User: The target is a glutaminase from Microbacterium: MEDLPTLLRETRERLAAVPRARLGEVRGPGRIRRLFGGRPVIAPADKVWHLGVLLVGEADVWATGTVLRAEREVIRGYSAESQRERAVIRGMAFRGGFATGETFHVEWSPIDVERITSGGSSGPVTWDGERLMLRWSPAGFLTPLADYLDERIRLAQG

The starting binder is a nanobody (VHH): EVQLVESGGGLVQPGRSLTLSCAASGFTLRPYFMGWYRQAPGKQRELVAAILFIFTGYADSVKGRFTISRDNAKNSIYLQMNSLRPEDTALYYCARLGNENIDRPEIYWGQGTQVTVSS

Predicted starting complex, target first:
């Protein structure tokens, strides 16, 4: 059977010289600060390599959610609700300490490495016999995890 | 200003081949999930094939017979359809399904090209 911890260790080694992005974590004002007009922010959290549908951290791994760039909030004539919502999220990241133009990740989901190692599935990672597979597309198409990681590492290395 | 223009459809006999083309404009192909869908009369539109970088995926009904490919220099994707069957008869659509780099754009559709497989 393939060993997910081994694949991740090898992946991290190959990416050692590749710059990492950050997870964004929503941090709201506490109840007291909210009464005084405090607003939620998105603060920098774990450093990760973005490998398509995977976010690989130093010790953990997540399924990729939404990828955005931090930006100061500006008043604009938005034509769609989704554009306005994203502008608010980007501003939350700016107020939370991300630099203008810095890429950050939200709506990510943890991947349970222990569950996978025990023969289960987590997020986009599953088994086909003794081989780890990865759901790389919205349609649910699978590819061998090792092959996916290899290609994504090469893309990240340039 | 995103446009997807399909071509290459037609009437063919069972067992023959066709190549569909989709010329894209208004965006660069490389970072986007691209796909081919088809819709037979009275049926829901279904995903036939998808491509992102070197990764490809196919519906079970066409696996082994159809091949999706991409030519970034021509900003185009293709669907090689071999061993065509009457059940492959449908209106075939090119689609831009998403961008995994920064944003999650809406799905964009072409107008479609008709493929009819009949004796």
């Amino acid at each position: 059977m393939e060993d997910l911890p081994t694949l991740l260790r090898e992946t991290r080694e190959r990416l050692a010289a590749v710059p990492r992005a950050r997870l964004g974590e929503v941090r709201g004002p506490g109840r007291i600060r909210r009464l005084f007009g405090g607003r939620p922010v998105i603060a920098p959290a774990d450093k990760v390599w973005h490998l398509g549908v995977l976010l690989v951290g130093e010790a953990d791994v997540w399924a990729t959610g939404t990828v955005l760039r931090a930006e100061r909030e500006v008043i604009r004539g938005y034509s769609a609700e989704s554009q306005r919502e994203r502008a608010v999220i980007r501003g939350m990241a700016f107020r939370g300490g991300f630099a203008t133009g810095e890429t950050f990740h939200v709506e990510w989901s943890p991947i349970d490495v222990e569950r996978i190692t025990s023969g289960g599935s987590s997020g986009p990672v599953t088994w086909d016999g003794e081989r780890l597979m990865l759901r790389w597309s919205p349609a649910g198409f699978l590819t061998p995890l090792a092959d996916y990681l290899d290609e994504r590492i090469r893309l990240a290395q340039g | 200003e995103v446009q997807l223009v399909e071509s290459g459809g037609g009437l063919v006999q069972p067992g023959r081949s066709l190549t569909l083309s989709c010329a894209a404009s208004g965006f660069t192909l490389r970072p986007y999930f691209m796909g081919w869908y088809r819709q037979a009369p009275g049926k829901q539109r279904e995903l036939v094939a998808a491509i992102l970088f070197i990764f490809t995926g196919y519906a079970d009904s066409v696996k082994g017979r159809f091949t999706i490919s991409r030519d970034n220099a021509k900003n185009s994707i293709y669907l090689q359809m071999n061993s065509l069957r009457p059940e492959d008869t449908a209106l075939y659509y090119c689609a831009r399904l998403g961008n995994e780099n920064i944003d999650r754009p809406e799905i964009y559709w072409g107008q479609g090209t008709q493929v009819t497989v009949s004796s």

Where is the site?

Model: On the target, it spans helix residues D147, Y148, E151, R152, R154 and L155, strand residues H50, V67, R135 and T143, and loop residues G52, V53, T64, G65, W136 to A139 and F141. Numbering is sequential along each chain, with no antibody scheme. All structures and outcomes here are computed predictions that no measurement has verified.

User: What happens with F to I at position 33 and F to L at position 53 of the binder?

Model: The variant scores above the start, and both edits carry forward. In CDR1, F33 lies against target W136, S137 and P138, while I33 keeps only W136. In CDR2, position 53 moves from target R152 and L155 to E151. The binder shifts, and its D103 loses salt bridges to target R86 and R90. Less bulk may let it settle better, though either edit could be responsible.

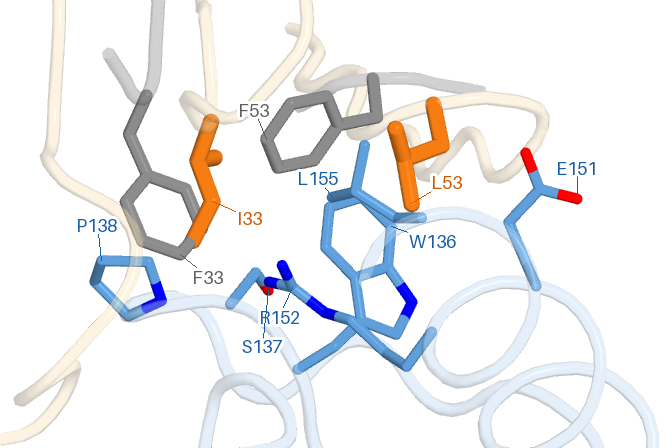
F to I at position 33 and F to L at position 53, with old side chains gray, new ones orange, and target residues including W136 and E151 blue. Each close-up shows one of several predicted models, with close polar atoms joined by dashes; the text goes by what most predictions agree on, which may be fewer bonds.

User: And L to R at position 53 with F to Q at position 55?

Model: This scores far below the best design so far. Beforehand, binder L53 meets target E151, and binder F55 rests against target W136, T143, D147, Y148 and E151. The variant cannot be placed reliably, so its contacts are unknown. Polar side chains probably replace that broad packing poorly.

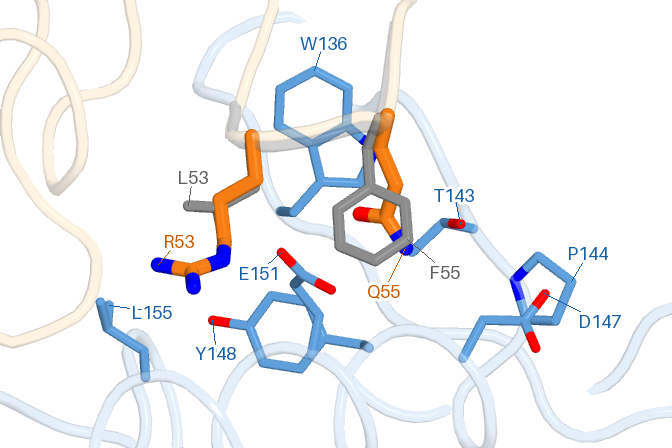
L to R at position 53 and F to Q at position 55, overlaid on the earlier pose near target Y148 and E151.

User: What about I to T at position 33 and L to F at position 97?

Model: The pair scores far above the best design so far and is kept. Binder T33 touches target W136 as I33 did, and F97 in CDR3 meets target P138 as L97 did. The partners are unchanged, so fit may be what improves: aromatic rings stack well on proline, and threonine is smaller and more polar than isoleucine.

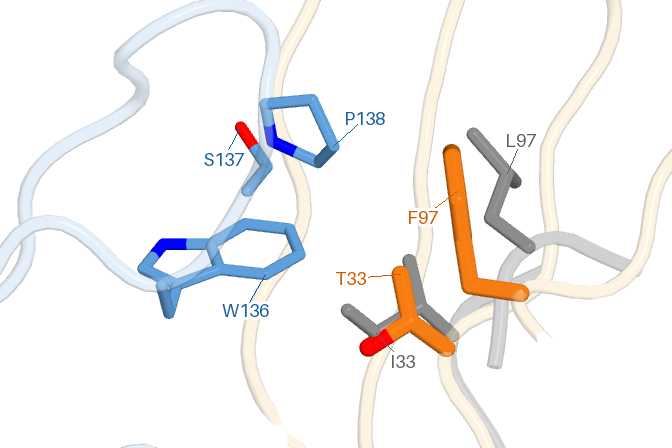
I to T at position 33 and L to F at position 97, beside target W136, S137 and P138.

User: How do G to N at position 57 and E to Y at position 100 fare?

Model: They score far below the best design so far. Binder G57 in CDR2 grazes target W136 and F141, while N57 presses on F141. In CDR3, Y100 keeps target G52 and V53 and adds T64, but swaps E100's hydrogen bond to target H50 for packing. Binder I102 loses target P138, though binder P31 gains a backbone hydrogen bond to target R152. Either larger side chain may crowd its loop.

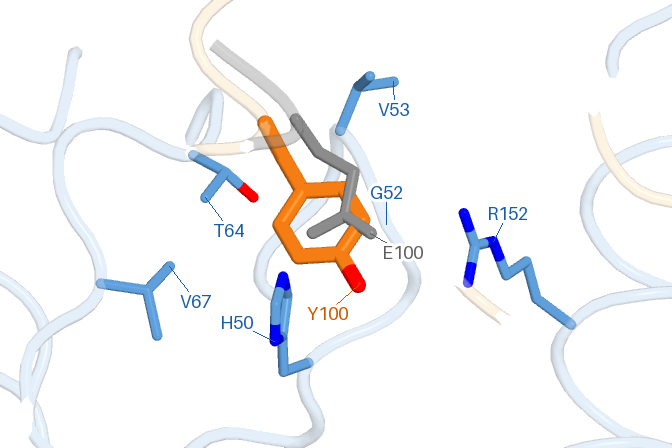
E to Y at position 100, near target H50, G52, V53 and T64.

User: What does T to F at position 33 with F to L at position 97 do?

Model: It scores far below the best design so far. Binder F33 extends beyond target W136 to S137 and P138, while binder L97 has no stable partner. The pose moves, separating binder A50, F55 and N101 from target W136, D147 and G65, respectively. A ring seems better placed against target P138 from position 97 than from 33.

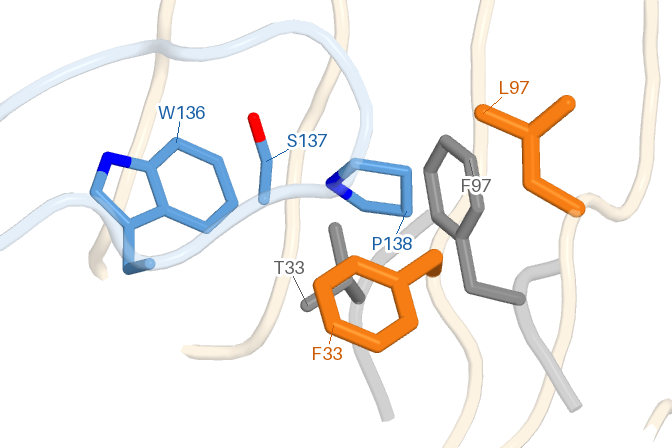
T to F at position 33 and F to L at position 97, beside target W136 and P138.

User: And P to A at position 31 with N to F at position 101?

Model: This trial scores below the best design so far. In CDR1, A31 only brushes target R152 and L155, like P31. In CDR3, F101 keeps N101's contact with target G65 and adds T66, but binder I102 leaves target P138. The ring may displace its neighbor, or losing proline may loosen CDR1.

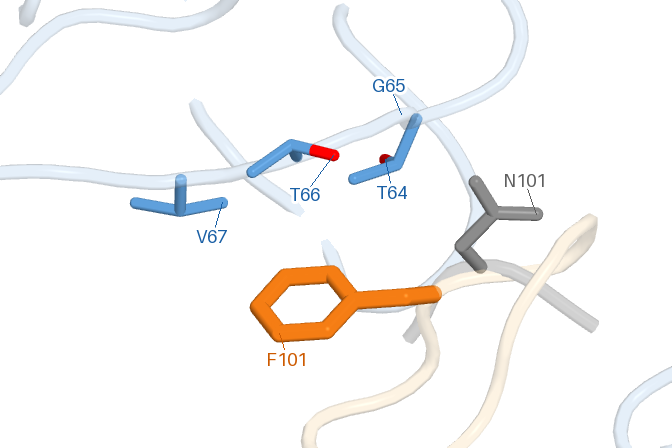
N to F at position 101, alongside target T64 to V67.

User: What comes of L to M at position 52 and F to L at position 97?

Model: The result scores far below the best design so far. In CDR2, M52 keeps target W136 and trades R152 for Y148. Binder L97 still reaches target P138, but CDR3 rearranges: N101 leaves target G65, and I102 moves from target R135 and S137 to V67 and R69. The ring at 97 may help hold this loop, although methionine could also contribute to the drop.

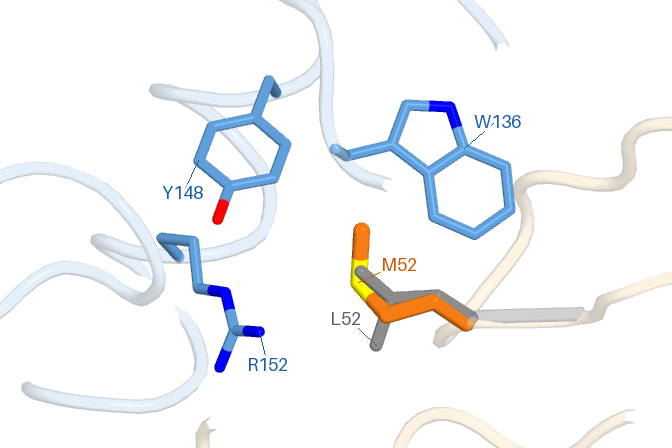
L to M at position 52, among target W136, Y148 and R152.

User: How about L to F at position 53 and E to D at position 100?

Model: Together they score above the best design so far, and both carry forward. Binder F53 sits firmly against target E151, R152 and L155, which L53 only skims. The shorter D100 gives up the hydrogen bond to target H50 and makes only light contacts. Binder P31 gains target L155 and a backbone hydrogen bond to R152, and binder L52 gains target Y148. Fuller coverage of the helix plausibly outweighs the losses.

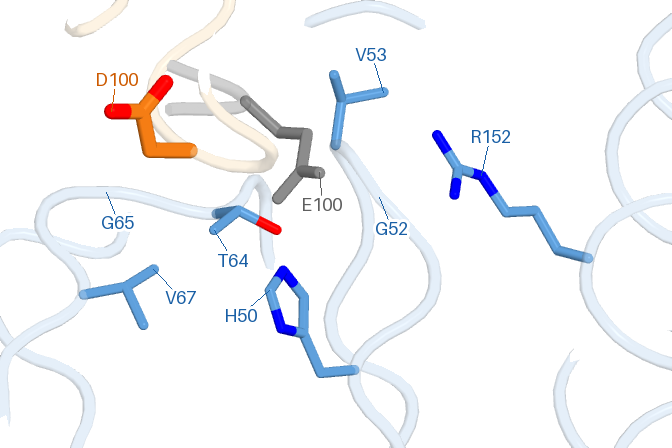
E to D at position 100, near target H50, G52 and V53.

User: What about N to P at position 99 and N to D at position 101?

Model: That scores below the best design so far. In CDR3, N99 hydrogen-bonds to target R152 and has a backbone hydrogen bond with target H50, while N101 pairs backbone to backbone with target G65. P99 and D101 lose these bonds and make only glancing contact. Proline restricts the backbone and lacks an amide hydrogen, which may explain part of the loss.

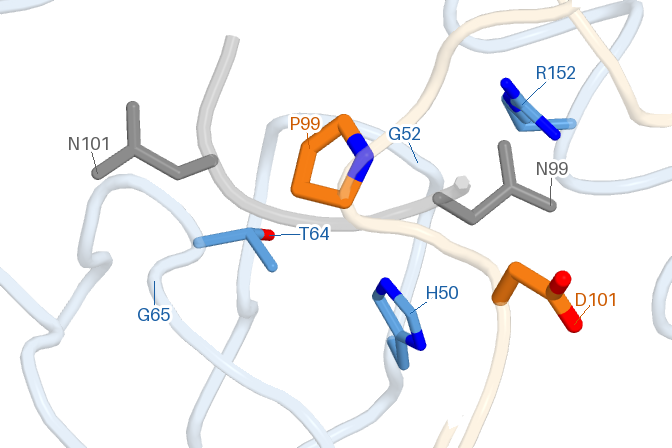
N to P at position 99 and N to D at position 101, near target H50, G65 and R152.

User: And T to F at position 33 with G to I at position 57?

Model: This combination scores far below the best design so far. Binder T33 rests on target W136, and binder G57 lies just within reach of target W136 and F141. No dependable pose emerges for the variant, so crowding near W136 is only a possible explanation.

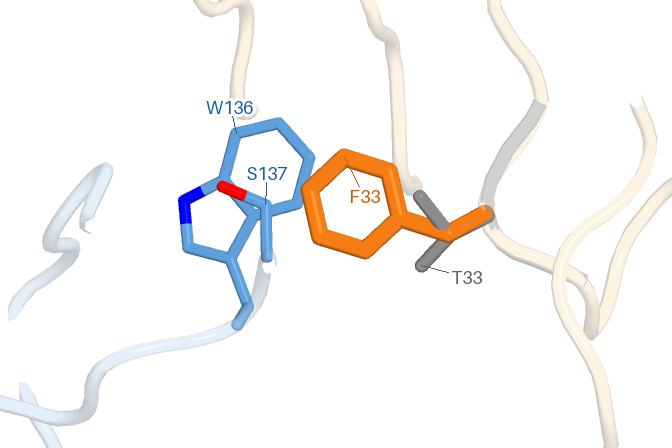
T to F at position 33, overlaid on the earlier pose beside target W136 and S137.

User: What follows from L to I at position 52 and N to Y at position 101?

Model: The variant scores below the best design so far. Binder I52 retains target W136 but loses Y148. Binder Y101 forfeits the backbone bond to target G65 and finds no lasting contact. Isoleucine's earlier branch may shorten its reach, and tyrosine may be too large for this part of CDR3.

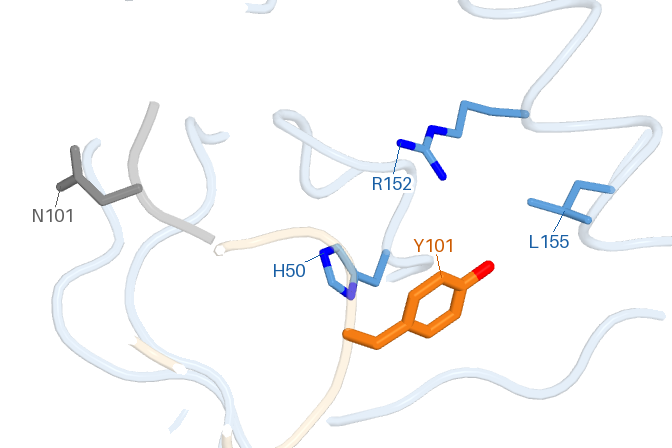
N to Y at position 101, with the old binder overlaid on the new pose and target H50, R152 and L155 drawn.

User: How do I to Y at position 54 and Y to W at position 58 compare?

Model: They score about level with the best design so far, which stays in place. In CDR2, Y54 leans on target E151 where I54 only grazes it, and W58 is as marginal to target F141 as Y58. Both positions seem peripheral enough to accept larger side chains.

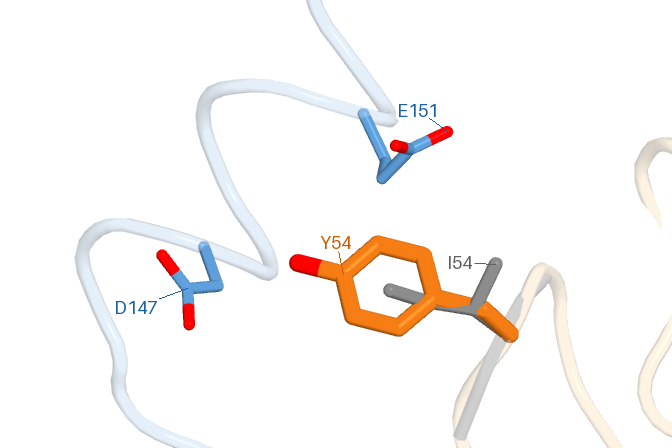
I to Y at position 54, beside target D147 and E151.

User: What about P to R at position 31 and T to A at position 33?

Model: These edits score below the best design so far. Binder R31 loses proline's packing against target L155 and the backbone bond to R152, and binder A33 scarcely reaches target W136. Binder D100 gains a hydrogen bond to target H50 as binder N99 loses its own. Alanine may be too small, or CDR1 may need proline's rigidity.

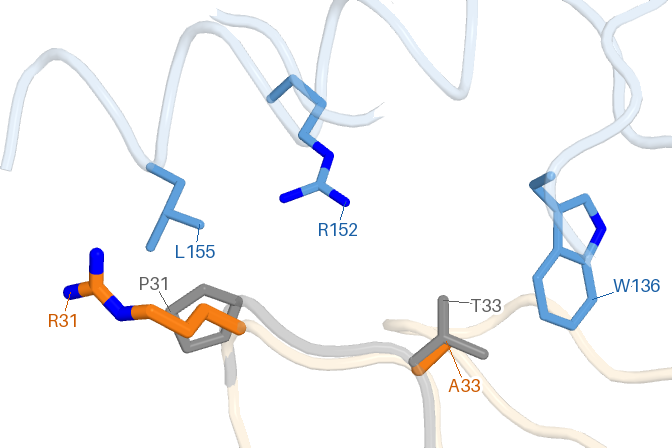
P to R at position 31 and T to A at position 33, near target W136, R152 and L155.

User: And I to V at position 54 with D to L at position 100?

Model: The pair scores below the best design so far. Binder V54, like I54, hardly meets target E151. Binder L100 settles against target T64 and V67 more closely than D100, but binder N99 loses its hydrogen bonds to target H50 and R152. The added packing seems a poor trade for those bonds.

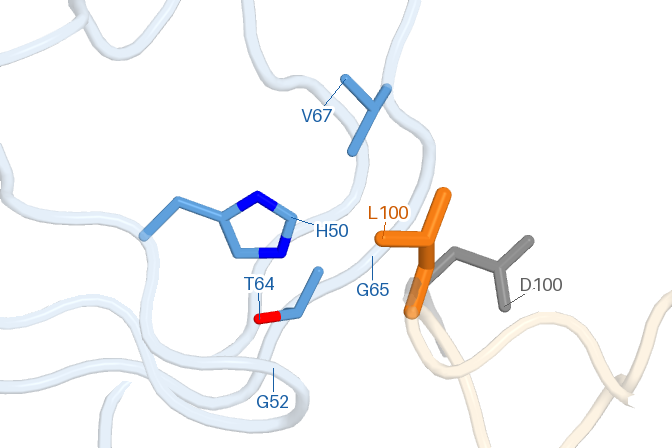
D to L at position 100, near target H50, T64 and V67.

User: What do T to L at position 56 and N to Y at position 99 do?

Model: They score below the best design so far. Position 56 in CDR2 only skims target W136 either way. Binder Y99 lies against target H50 without asparagine's hydrogen bonds to H50 and R152. That is the likelier cost, despite a new salt bridge from binder E106 to target R86.

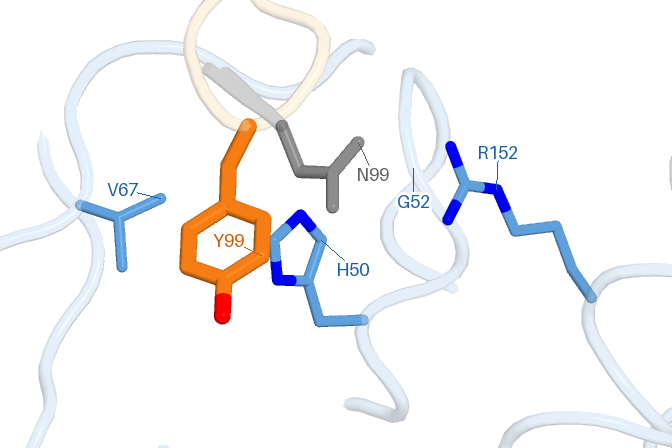
N to Y at position 99, near target H50, G52 and R152.

User: How about P to Q at position 31 and F to R at position 53?

Model: This scores far below the best design so far. Binder R53 forms a salt bridge with target E151 and keeps L155, but loses the ring's contact with target R152. Binder Q31 lacks proline's hold on the helix, and binder R30 slips off target L155. A charge pair apparently cannot make up for the lost packing.

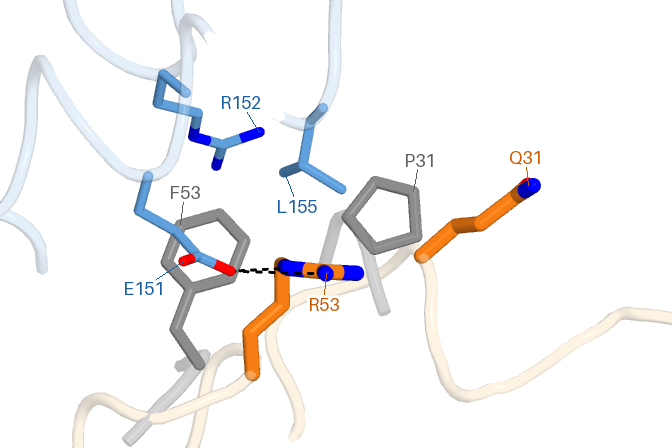
P to Q at position 31 and F to R at position 53, beside target E151, R152 and L155.

User: And N to P at position 99 with D to Y at position 103?

Model: The trial scores below the best design so far. Binder P99 touches target V67 instead of bonding to H50 and R152. In CDR3, Y103 gives up D103's salt bridge to target R135 for faint contacts, and N101 loses its backbone bond to target G65. Both edits remove polar links, so either may be costly.

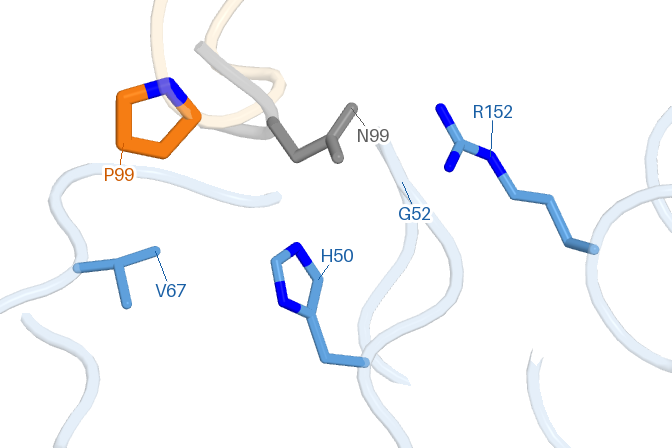
N to P at position 99, near target H50, V67 and R152.

User: Which design ranks highest overall?

Model: It is the one from the trial pairing L to F at position 53 with E to D at position 100: EVQLVESGGGLVQPGRSLTLSCAASGFTLRPYTMGWYRQAPGKQRELVAAILFIFTGYADSVKGRFTISRDNAKNSIYLQMNSLRPEDTALYYCARFGNDNIDRPEIYWGQGTQVTVSS

It scores far above the start and has a confidently predicted interface. With F53 restored, it differs from the start only by T33, F97 and D100.

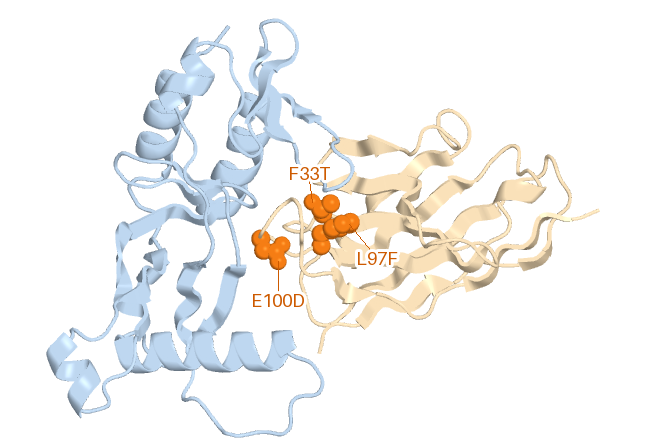
The whole final complex, with the target pale blue, the binder pale orange and side chains that differ from the start as orange spheres.

User: What does this target want from a binder?

Model: The predictions favor hydrophobic packing around target W136 and the helix, with polar links from CDR3. Because the edits come in pairs, preferences at single positions are inferences.

For packing, they favor binder F97 on target P138, a modest side chain such as T33 on target W136, and binder L52 and F55 across target W136 and Y148. Binder P31 and F53 cover target R152 and L155, while binder L47 and A50 meet target F141.

In CDR3, they favor N99 bonding to target H50 and R152, a short D100, N101 pairing with target G65, and an acidic D103 opposite target R135, with binder I102 packed alongside.

Binder positions 54 and 58 appear tolerant. The predictions weigh against phenylalanine at 33, arginine at 53, losing the ring at 55 or 97, and replacing P31. They also disfavor proline at 99 and bulky side chains at 99 to 101, where new contacts often come at the expense of hydrogen bonds.